An arginine on a loop, flanked by a serine and a glutamine, was the most distinctive residue of the site, offering both a positive charge and a long stem to pack against. It belonged to the target, an amino acid biosynthesis protein from Lactobacillaceae.

Target sequence: MMPSTSSTQAKPHMNHPKIHTLGPDTTDSSAAADYYRRHYDSQATIQLHGSYEAILKQLSDYDGDYLLMPTAFQSRQLQESWGDIHYCLLDHLELVTSYTTQLDDLILVENPAADNQVGYTHAATAKLLAQVLPGVVVRTAVSKYQAYQHYLKEQARYVLTNSKNLDLQANETILKTWRPKMVWCLYAIH

Starting minibinder, 63 residues: SFVQQFLDYYGTKGYDDLEEAEAPLEMIEELQEEGGFSPEIMEELFSFAEMLEERIEELEESQ

The predicted pose of the binder on its target:
């Protein structure tokens, strides 16, 4: 574009505010935004970002749009939970609605051949693992997938992970399954 | 592909402070949960997460 015309290059999307949430388009967040669009506002436009932290740092750029985030949100970078965001940004985030979606099954698997009491999981489910298996040595990983890989590579006794990660072996047993739901909060951005 | 571009971009970083080292972890988690990439890419994501966790531990000890 030859001399850059500032107004025409930044022209906003006409007539519909965006719903900002975490990408890529296969995430639970993206699916939750699509669920909202399909059931409540077929005209909604979804914009995906690399992190919730990126959206939060640029909120003023999104005035008039929406933020969709899960109540399980926890940011190591910001040292803030969903609850911290909810109260700290009352002047800028107005809760419009909340709804639930079904998450992947969460499963606890035992390898009884392992000669240890180590259990791998994500930090968000570490307390659940400790509650269900008193005396387990909890190790955390960056994701439930990473936890499953550690369980395999280090021959740990337990793993608490998503069912889609699992290739169950003949000697392994599923000790417990949860079907968790996630609560999603849709905020208007001011 | 997006995942290869992500890995290439972060492959040149030095991770000199906690903010820098922690930044890619959320995306690594999301890509690992998406899955479906080649075994080579999945192993690279695993190794990258391991390196970042070790680096974060080092940075926290030096504070």
């Amino acid at each position: 574009m030859m001399p850059s015309t500032s107004s025409t290059q930044a022209k906003p999307h006409m007539n519909h505010p965006k719903i900002h949430t975490l990408g890529p388009d296969t995430t639970d967040s993206s699916a939750a935004a699509d669920y909202y669009r399909r059931h409540y506002d077929s005209q909604a436009t979804i914009q995906l970002h690399g992190s919730y932290e990126a959206i939060l740092k640029q909120l003023s750029d999104y005035d008039g749009d929406y933020l969709l985030m899960p109540t399980a949100f926890q940011s190591r970078q910001l040292q803030e939970s969903w609850g911290d965001i909810h109260y700290c940004l009352l002047d800028h985030l107005e809760l419009v609605t909340s709804y639930t979606t079904q998450l992947d099954d969460l499963i606890l698997v035992e390898n009884p051949a392992a000669d240890n009491q180590v259990g791998y999981t994500h930090a968000a489910t570490a307390k659940l693992l400790a509650q269900v298996l008193p005396g387990v040595v909890v190790r955390t990983a960056v994701s439930k997938y990473q936890a499953y890989q550690h369980y395999l590579k280090e021959q740990a006794r337990y793993v608490l992970t998503n069912s889609k990660n699992l290739d169950l072996q003949a000697n392994e047993t599923i000790l417990k399954t949860w079907r968790p739901k996630m609560v999603w909060c849709l905020y208007a951005i001011h | 592909s997006f995942v290869q571009q992500f890995l290439d971009y972060y492959g040149t970083k030095g991770y000199d402070d906690l903010e820098e080292a922690e930044a890619p972890l959320e995306m690594i988690e999301e890509l690992q949960e998406e899955g479906g990439f080649s075994p080579e890419i999945m192993e690279e994501l695993f190794s990258f997460a391991e390196m970042l966790e070790e680096r974060i531990e080092e940075l926290e000890e030096s504070q």

All structures and outcomes described here were computed, and none was measured.

In the starting model, this arginine, R76, packed against binder E22 and formed a salt bridge with binder E53. The binder's second helix supplied most of the interface, while its third lay against the target helix running from Y145 to K153. Each step altered the running best, initially this starting design.

## Step 1: positions 27 and 32

With M to K at position 27 and Q to E at position 32, the variant was predicted to bind worse than the running best. In the second helix, M27 had packed against target P24 and G50, while Q32 had hydrogen-bonded to target S143 and Q146 and rested on Y145. No reliable pose emerged for the variant. Charge may have been unwelcome at these neutral contacts, although the two effects could not be separated.

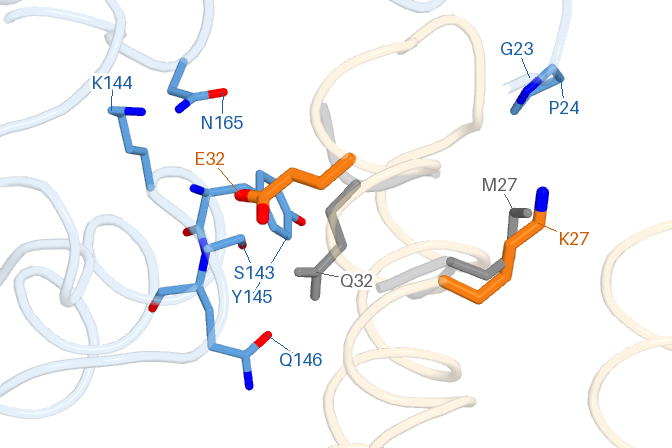
Q to E at position 32 and M to K at position 27, overlaid on the earlier pose, with old side chains gray, new ones orange and target residues, including P24, S143 and Q146, blue. These views use one predicted model apiece and draw its polar contacts as dashes; the text follows the consensus of the predictions, so the two can differ.

## Step 2: positions 26 and 29

Substituting E to I at position 26 and E to Y at position 29 lowered the predicted affinity. Binder E26 had packed against target L22 and S51, close to the like charge of target E53. Binder E29 had hydrogen-bonded to target H122 and touched S143. The variant could not be placed confidently, which suggested that any relief of repulsion was outweighed by lost polar contacts or poor fit.

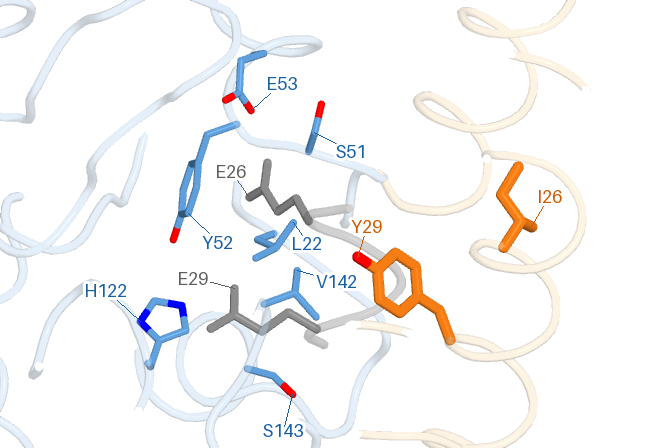
E to I at position 26 and E to Y at position 29, overlaid on the earlier pose near target L22, E53 and H122.

## Step 3: position 23

A binder carrying A to E at position 23 underperformed the running best in the prediction. A23, in the second helix, had made no stable contact with the target, and the variant's placement was uncertain. The contacts therefore did not explain the result.

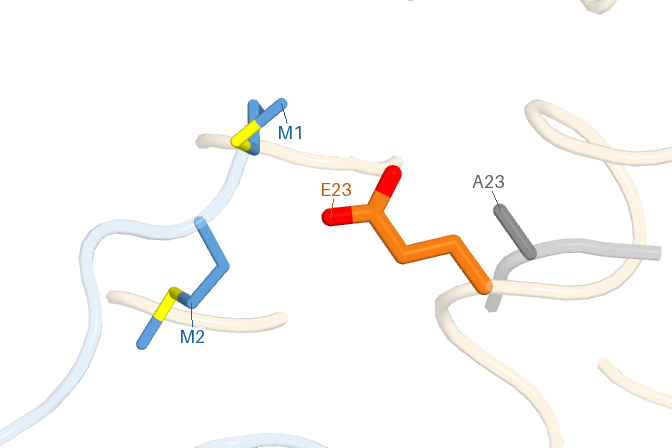
A to E at position 23, with target M1 and M2.

## Step 4: positions 46 and 49

F to Q at position 46 and A to Q at position 49 together amounted to a loss for predicted binding. In the third helix, F46 had packed against target Q146, Q149, H150 and K153, with a backbone hydrogen bond to Q146. Binder A49 had only grazed target V142 and Q146. The variant had no dependable pose, perhaps because the aromatic surface was gone, though crowding at position 49 was also possible.

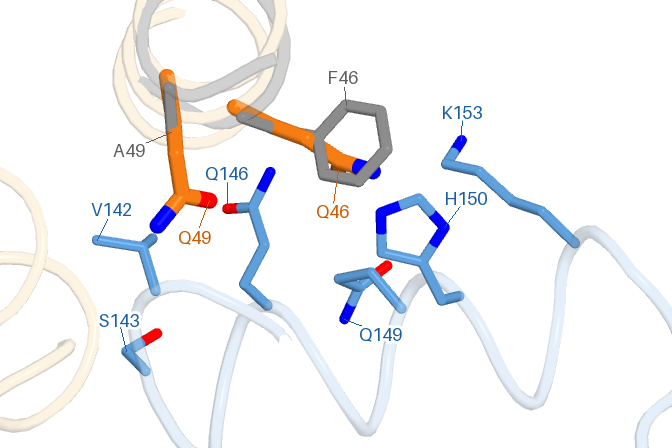
F to Q at position 46 and A to Q at position 49, overlaid on the earlier pose near target V142, Q146 and H150.

## Step 5: positions 19 and 26

Next to the running best, the variant with E to L at position 19 and E to G at position 26 was expected to bind less well. Its pose was unresolved. Leucine could not reproduce the salt bridge from binder E19 to target K57, and glycine had no side chain to lay against target L22 and S51. Either loss may have mattered, as may glycine's tendency to loosen a helix.

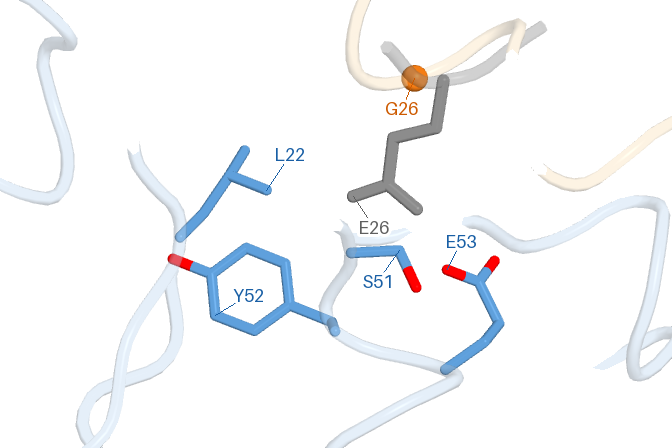
E to G at position 26, with target L22, S51, Y52 and E53.

## Step 6: position 30

After E to D at position 30, computed affinity declined. E30 had reached from the second helix to target L22 and T27, whereas no trustworthy contacts could be assigned to D30. Since aspartate keeps the charge, its shorter reach or weaker helix preference was the likelier cause.

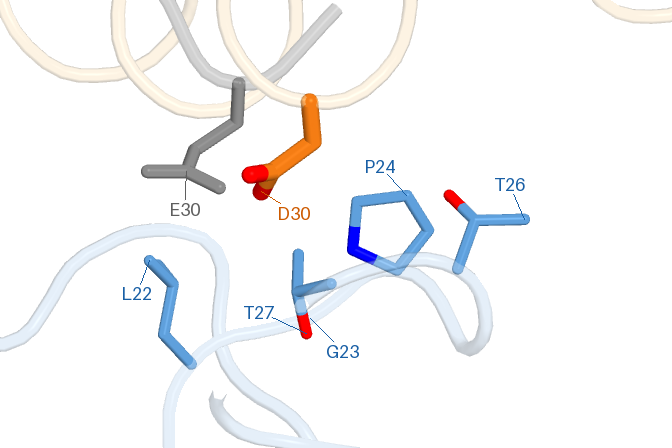
E to D at position 30, with target L22, T26 and T27.

## Step 7: position 42

With M to R at position 42, the modelled binder fell short of the running best. M42, in the third helix, had packed against target Y145, and the arginine variant found no convincing pose. Methionine's flexible, nonpolar side chain probably suited that aromatic ring better than a charged group needing solvation.

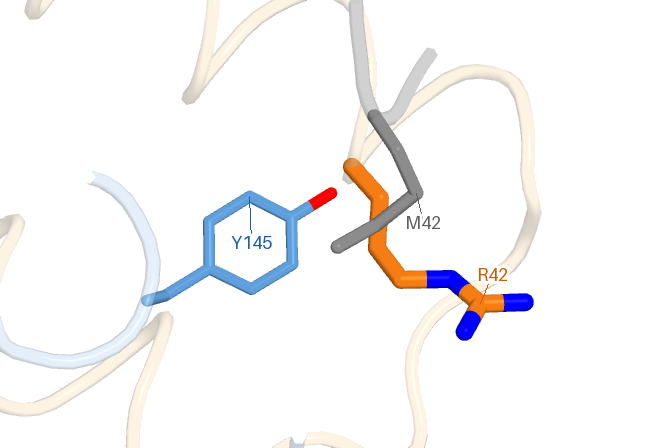
M to R at position 42, beside target Y145.

## Step 8: position 26

E to Y at position 26 counted as a setback for predicted binding. The substitution removed the negative charge near target E53, but left the binder without a well-defined placement. A bulky ring may have fitted poorly where glutamate had lain against target L22 and S51.

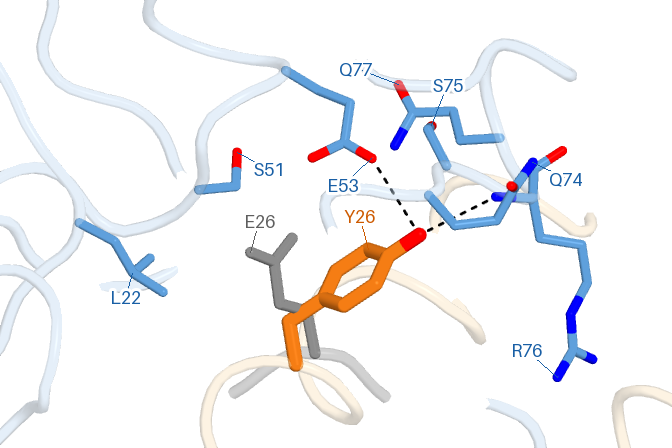
E to Y at position 26, with target L22, S51, E53 and R76.

## Step 9: position 46

Compared with the running best, the variant with F to R at position 46 was predicted to bind more weakly. No credible pose replaced the packing of binder F46 along the target helix. Arginine removed the phenyl ring and would have brought positive charge near target K153, either of which could have been costly.

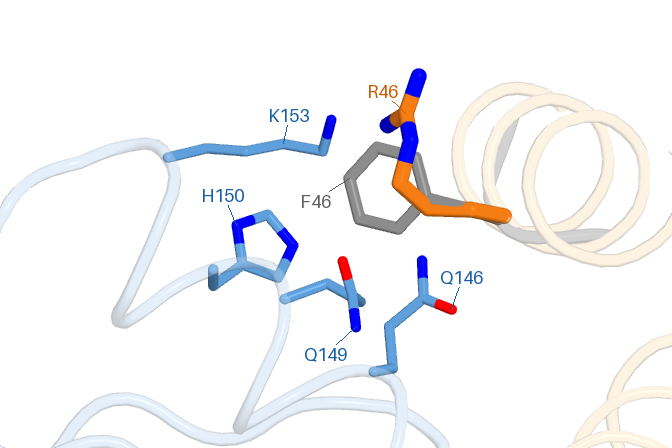
F to R at position 46, overlaid on the earlier pose near target Q146, Q149, H150 and K153.

## Step 10: position 46

Substituting F to E at position 46 reduced the predicted affinity. Glutamate might in principle have paired with target K153, yet the binder's placement was again uncertain. With both charges now disfavored, loss of the ring's packing against target Q146, Q149, H150 and K153 seemed the simplest common explanation.

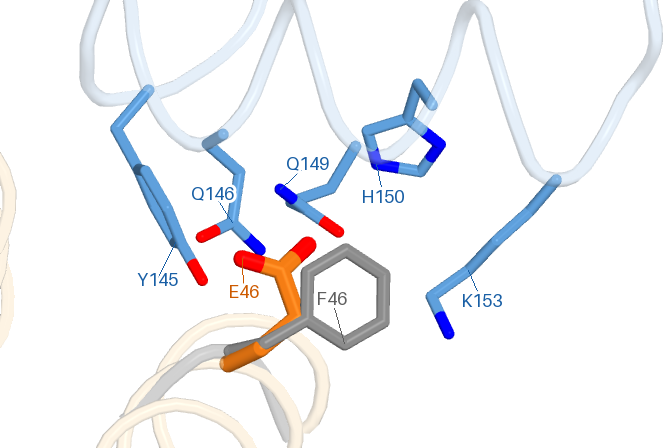
F to E at position 46, overlaid on the earlier pose near target Y145, Q146 and K153.

## Step 11: positions 29 and 32

The binder with E to Y at position 29 and Q to G at position 32 was computed to underperform the running best. It could not be positioned reliably. The substitutions removed the side chains that had hydrogen-bonded to target H122, S143 and Q146. This polar patch plausibly helped to locate the second helix, although neither substitution was tested alone.

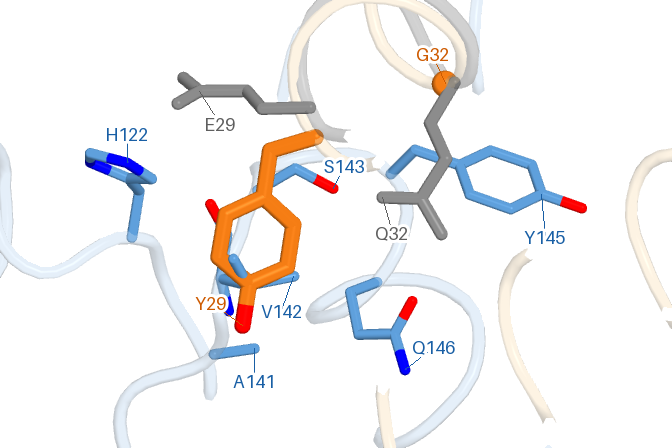
Q to G at position 32 and E to Y at position 29, overlaid on the earlier pose near target H122, S143 and Q146.

## Step 12: position 22

E to Y at position 22 counted as a gain for predicted binding, and the variant became the running best. In the second helix, E22 had packed against target R76, whereas Y22 packed against both R76 and Q77. A tyrosine ring offers a broad face to arginine and glutamine side chains. That wider contact may have outweighed the accompanying loss of the salt bridge between binder E43 and target K153.

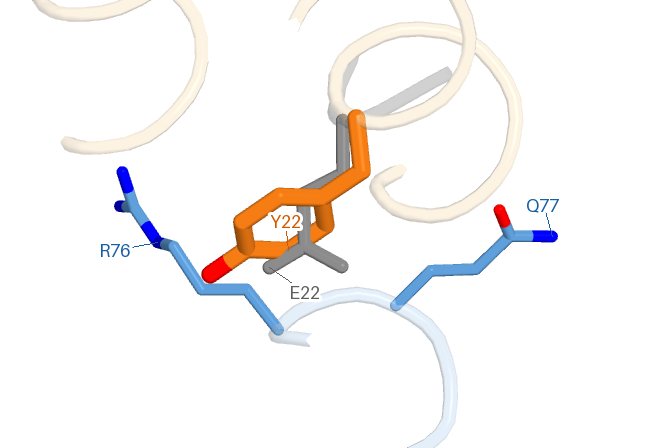
E to Y at position 22, with target R76 and Q77.

## Step 13: positions 29 and 46

Next to the new running best, the variant with E to R at position 29 and F to L at position 46 was predicted to bind far worse. Binder E29 had hydrogen-bonded to target H122 and packed against H122 and S143, while F46 had covered target Q146, Q149 and K153. No secure pose remained. The charge reversal, the smaller surface of leucine, or both could have been responsible.

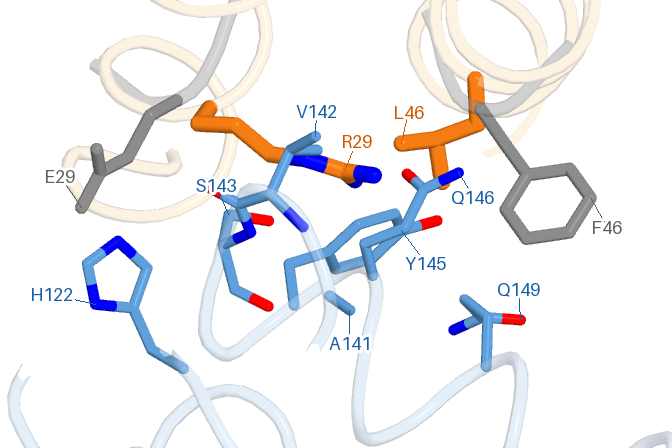
F to L at position 46 and E to R at position 29, overlaid on the earlier pose near target H122, S143, Q146 and Q149.

## Step 14: position 36

After G to T at position 36, predicted affinity improved greatly, and the substitution was carried forward alongside Y22. G36, in the loop between the second and third helices, had lacked any persistent target contact. T36 formed backbone hydrogen bonding with target T26, including a link between the two main chains. Threonine is less flexible than glycine and may have held the loop in a suitable shape.

The pose also shifted. Binder F2 gained packing against target G50, and binder E26 left target L22 and S51 to pack against S75 and hydrogen-bond to the backbone of R76. The salt bridge from binder E19 to target K57 was lost. The benefit may thus have come partly from this wider rearrangement.

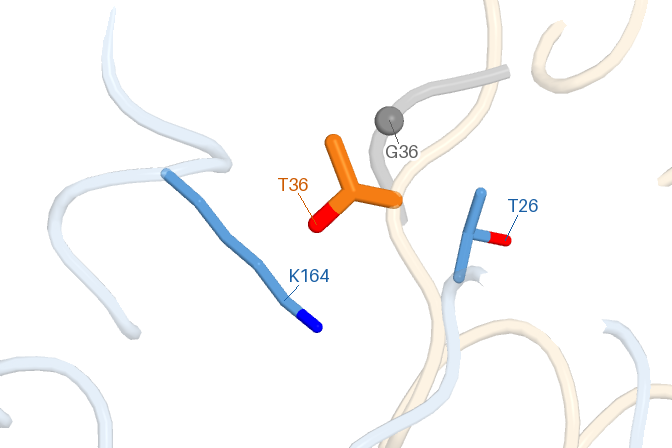
G to T at position 36, with the old binder overlaid on the new pose near target T26 and K164.

## Step 15: positions 23 and 26

With A to E at position 23 and E to D at position 26, the modelled binder outperformed the running best, and both substitutions were kept. Binder A23 had only brushed target Q77, whereas E23 packed against it. Like E26, binder D26 packed against target S75 and R76 and hydrogen-bonded to the backbone of R76 and Q77, still near the like charge of target E53. It gave up a further hydrogen bond to Q77 and gained a salt bridge with R76.

Elsewhere, binder L25 gained contact with target R76, and binder E30 replaced E34 against target L22. The shorter acid may have suited the arginine's loop better, but neither substitution could be credited alone. E23 had been unfavorable by itself in step 3, so its effect may have depended on the shifted pose or on its neighbors.

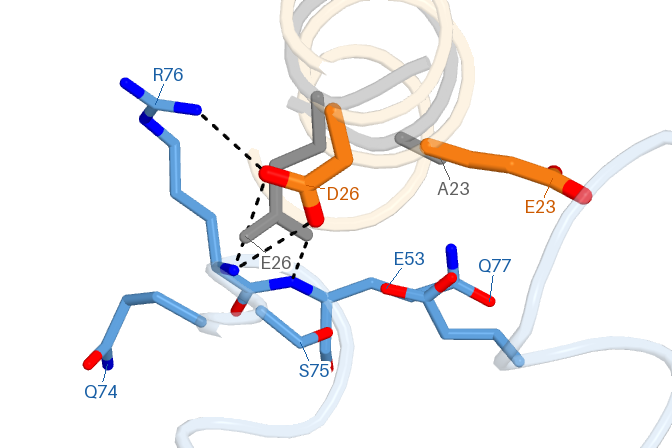
E to D at position 26 and A to E at position 23, with target E53, S75, R76 and Q77.

## Step 16: positions 2 and 31

F to I at position 2 and L to G at position 31 amounted to a large loss for predicted binding, and neither was retained. F2, in the first helix, had packed against target P24 and G50, while binder L31 had only skimmed target G23 and P24. The variant yielded no reliable pose. Isoleucine may have lacked the ring's reach, or glycine may have destabilized the second helix.

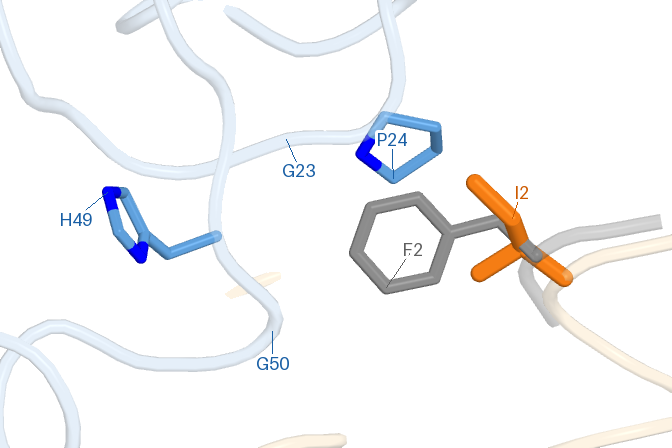
F to I at position 2, overlaid on the earlier pose near target G23, P24, H49 and G50.

## The final design and the target's preferences

The best design overall came from step 15. It carried Y22, E23, D26 and T36, had a confidently modelled interface, and was predicted to bind far better than the starting design.

Final sequence: SFVQQFLDYYGTKGYDDLEEAYEPLDMIEELQEEGTFSPEIMEELFSFAEMLEERIEELEESQ

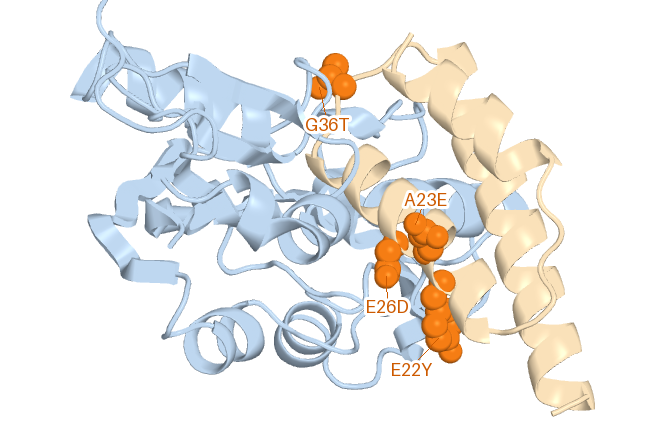
The final complex, with the target pale blue, the binder pale orange and side chains that differ from the start shown as orange spheres.

The predictions favored a binder that met the target's R76 loop with both packing and negative charge: tyrosine at position 22, and a short acid at 26 accompanied by glutamate at 23. They also favored keeping the polar side chains farther along that helix. In the final model, binder E29 formed a salt bridge with target R76 and a hydrogen bond with H122, Q32 hydrogen-bonded to target S143 and Q146, and E30 rested against target L22. Binder E33 paired with target K144 and E34 bonded to target D28 and S29, though neither position was varied. In the following loop, threonine at 36, with its backbone bonded to target T26, gave the largest predicted gain of any step.

Around these polar contacts, the predictions favored large nonpolar side chains: methionine at 42 and phenylalanine at 46 against the target's Y145 helix and, on the weaker evidence of paired substitutions, phenylalanine at 2 and methionine at 27 near target G50. They disfavored charge at 42 or 46, a shorter acid at 30 and, in the starting pose, tyrosine at 26. Combinations that removed binder E29 or Q32, or put glycine into the second helix, were likewise predicted to weaken binding.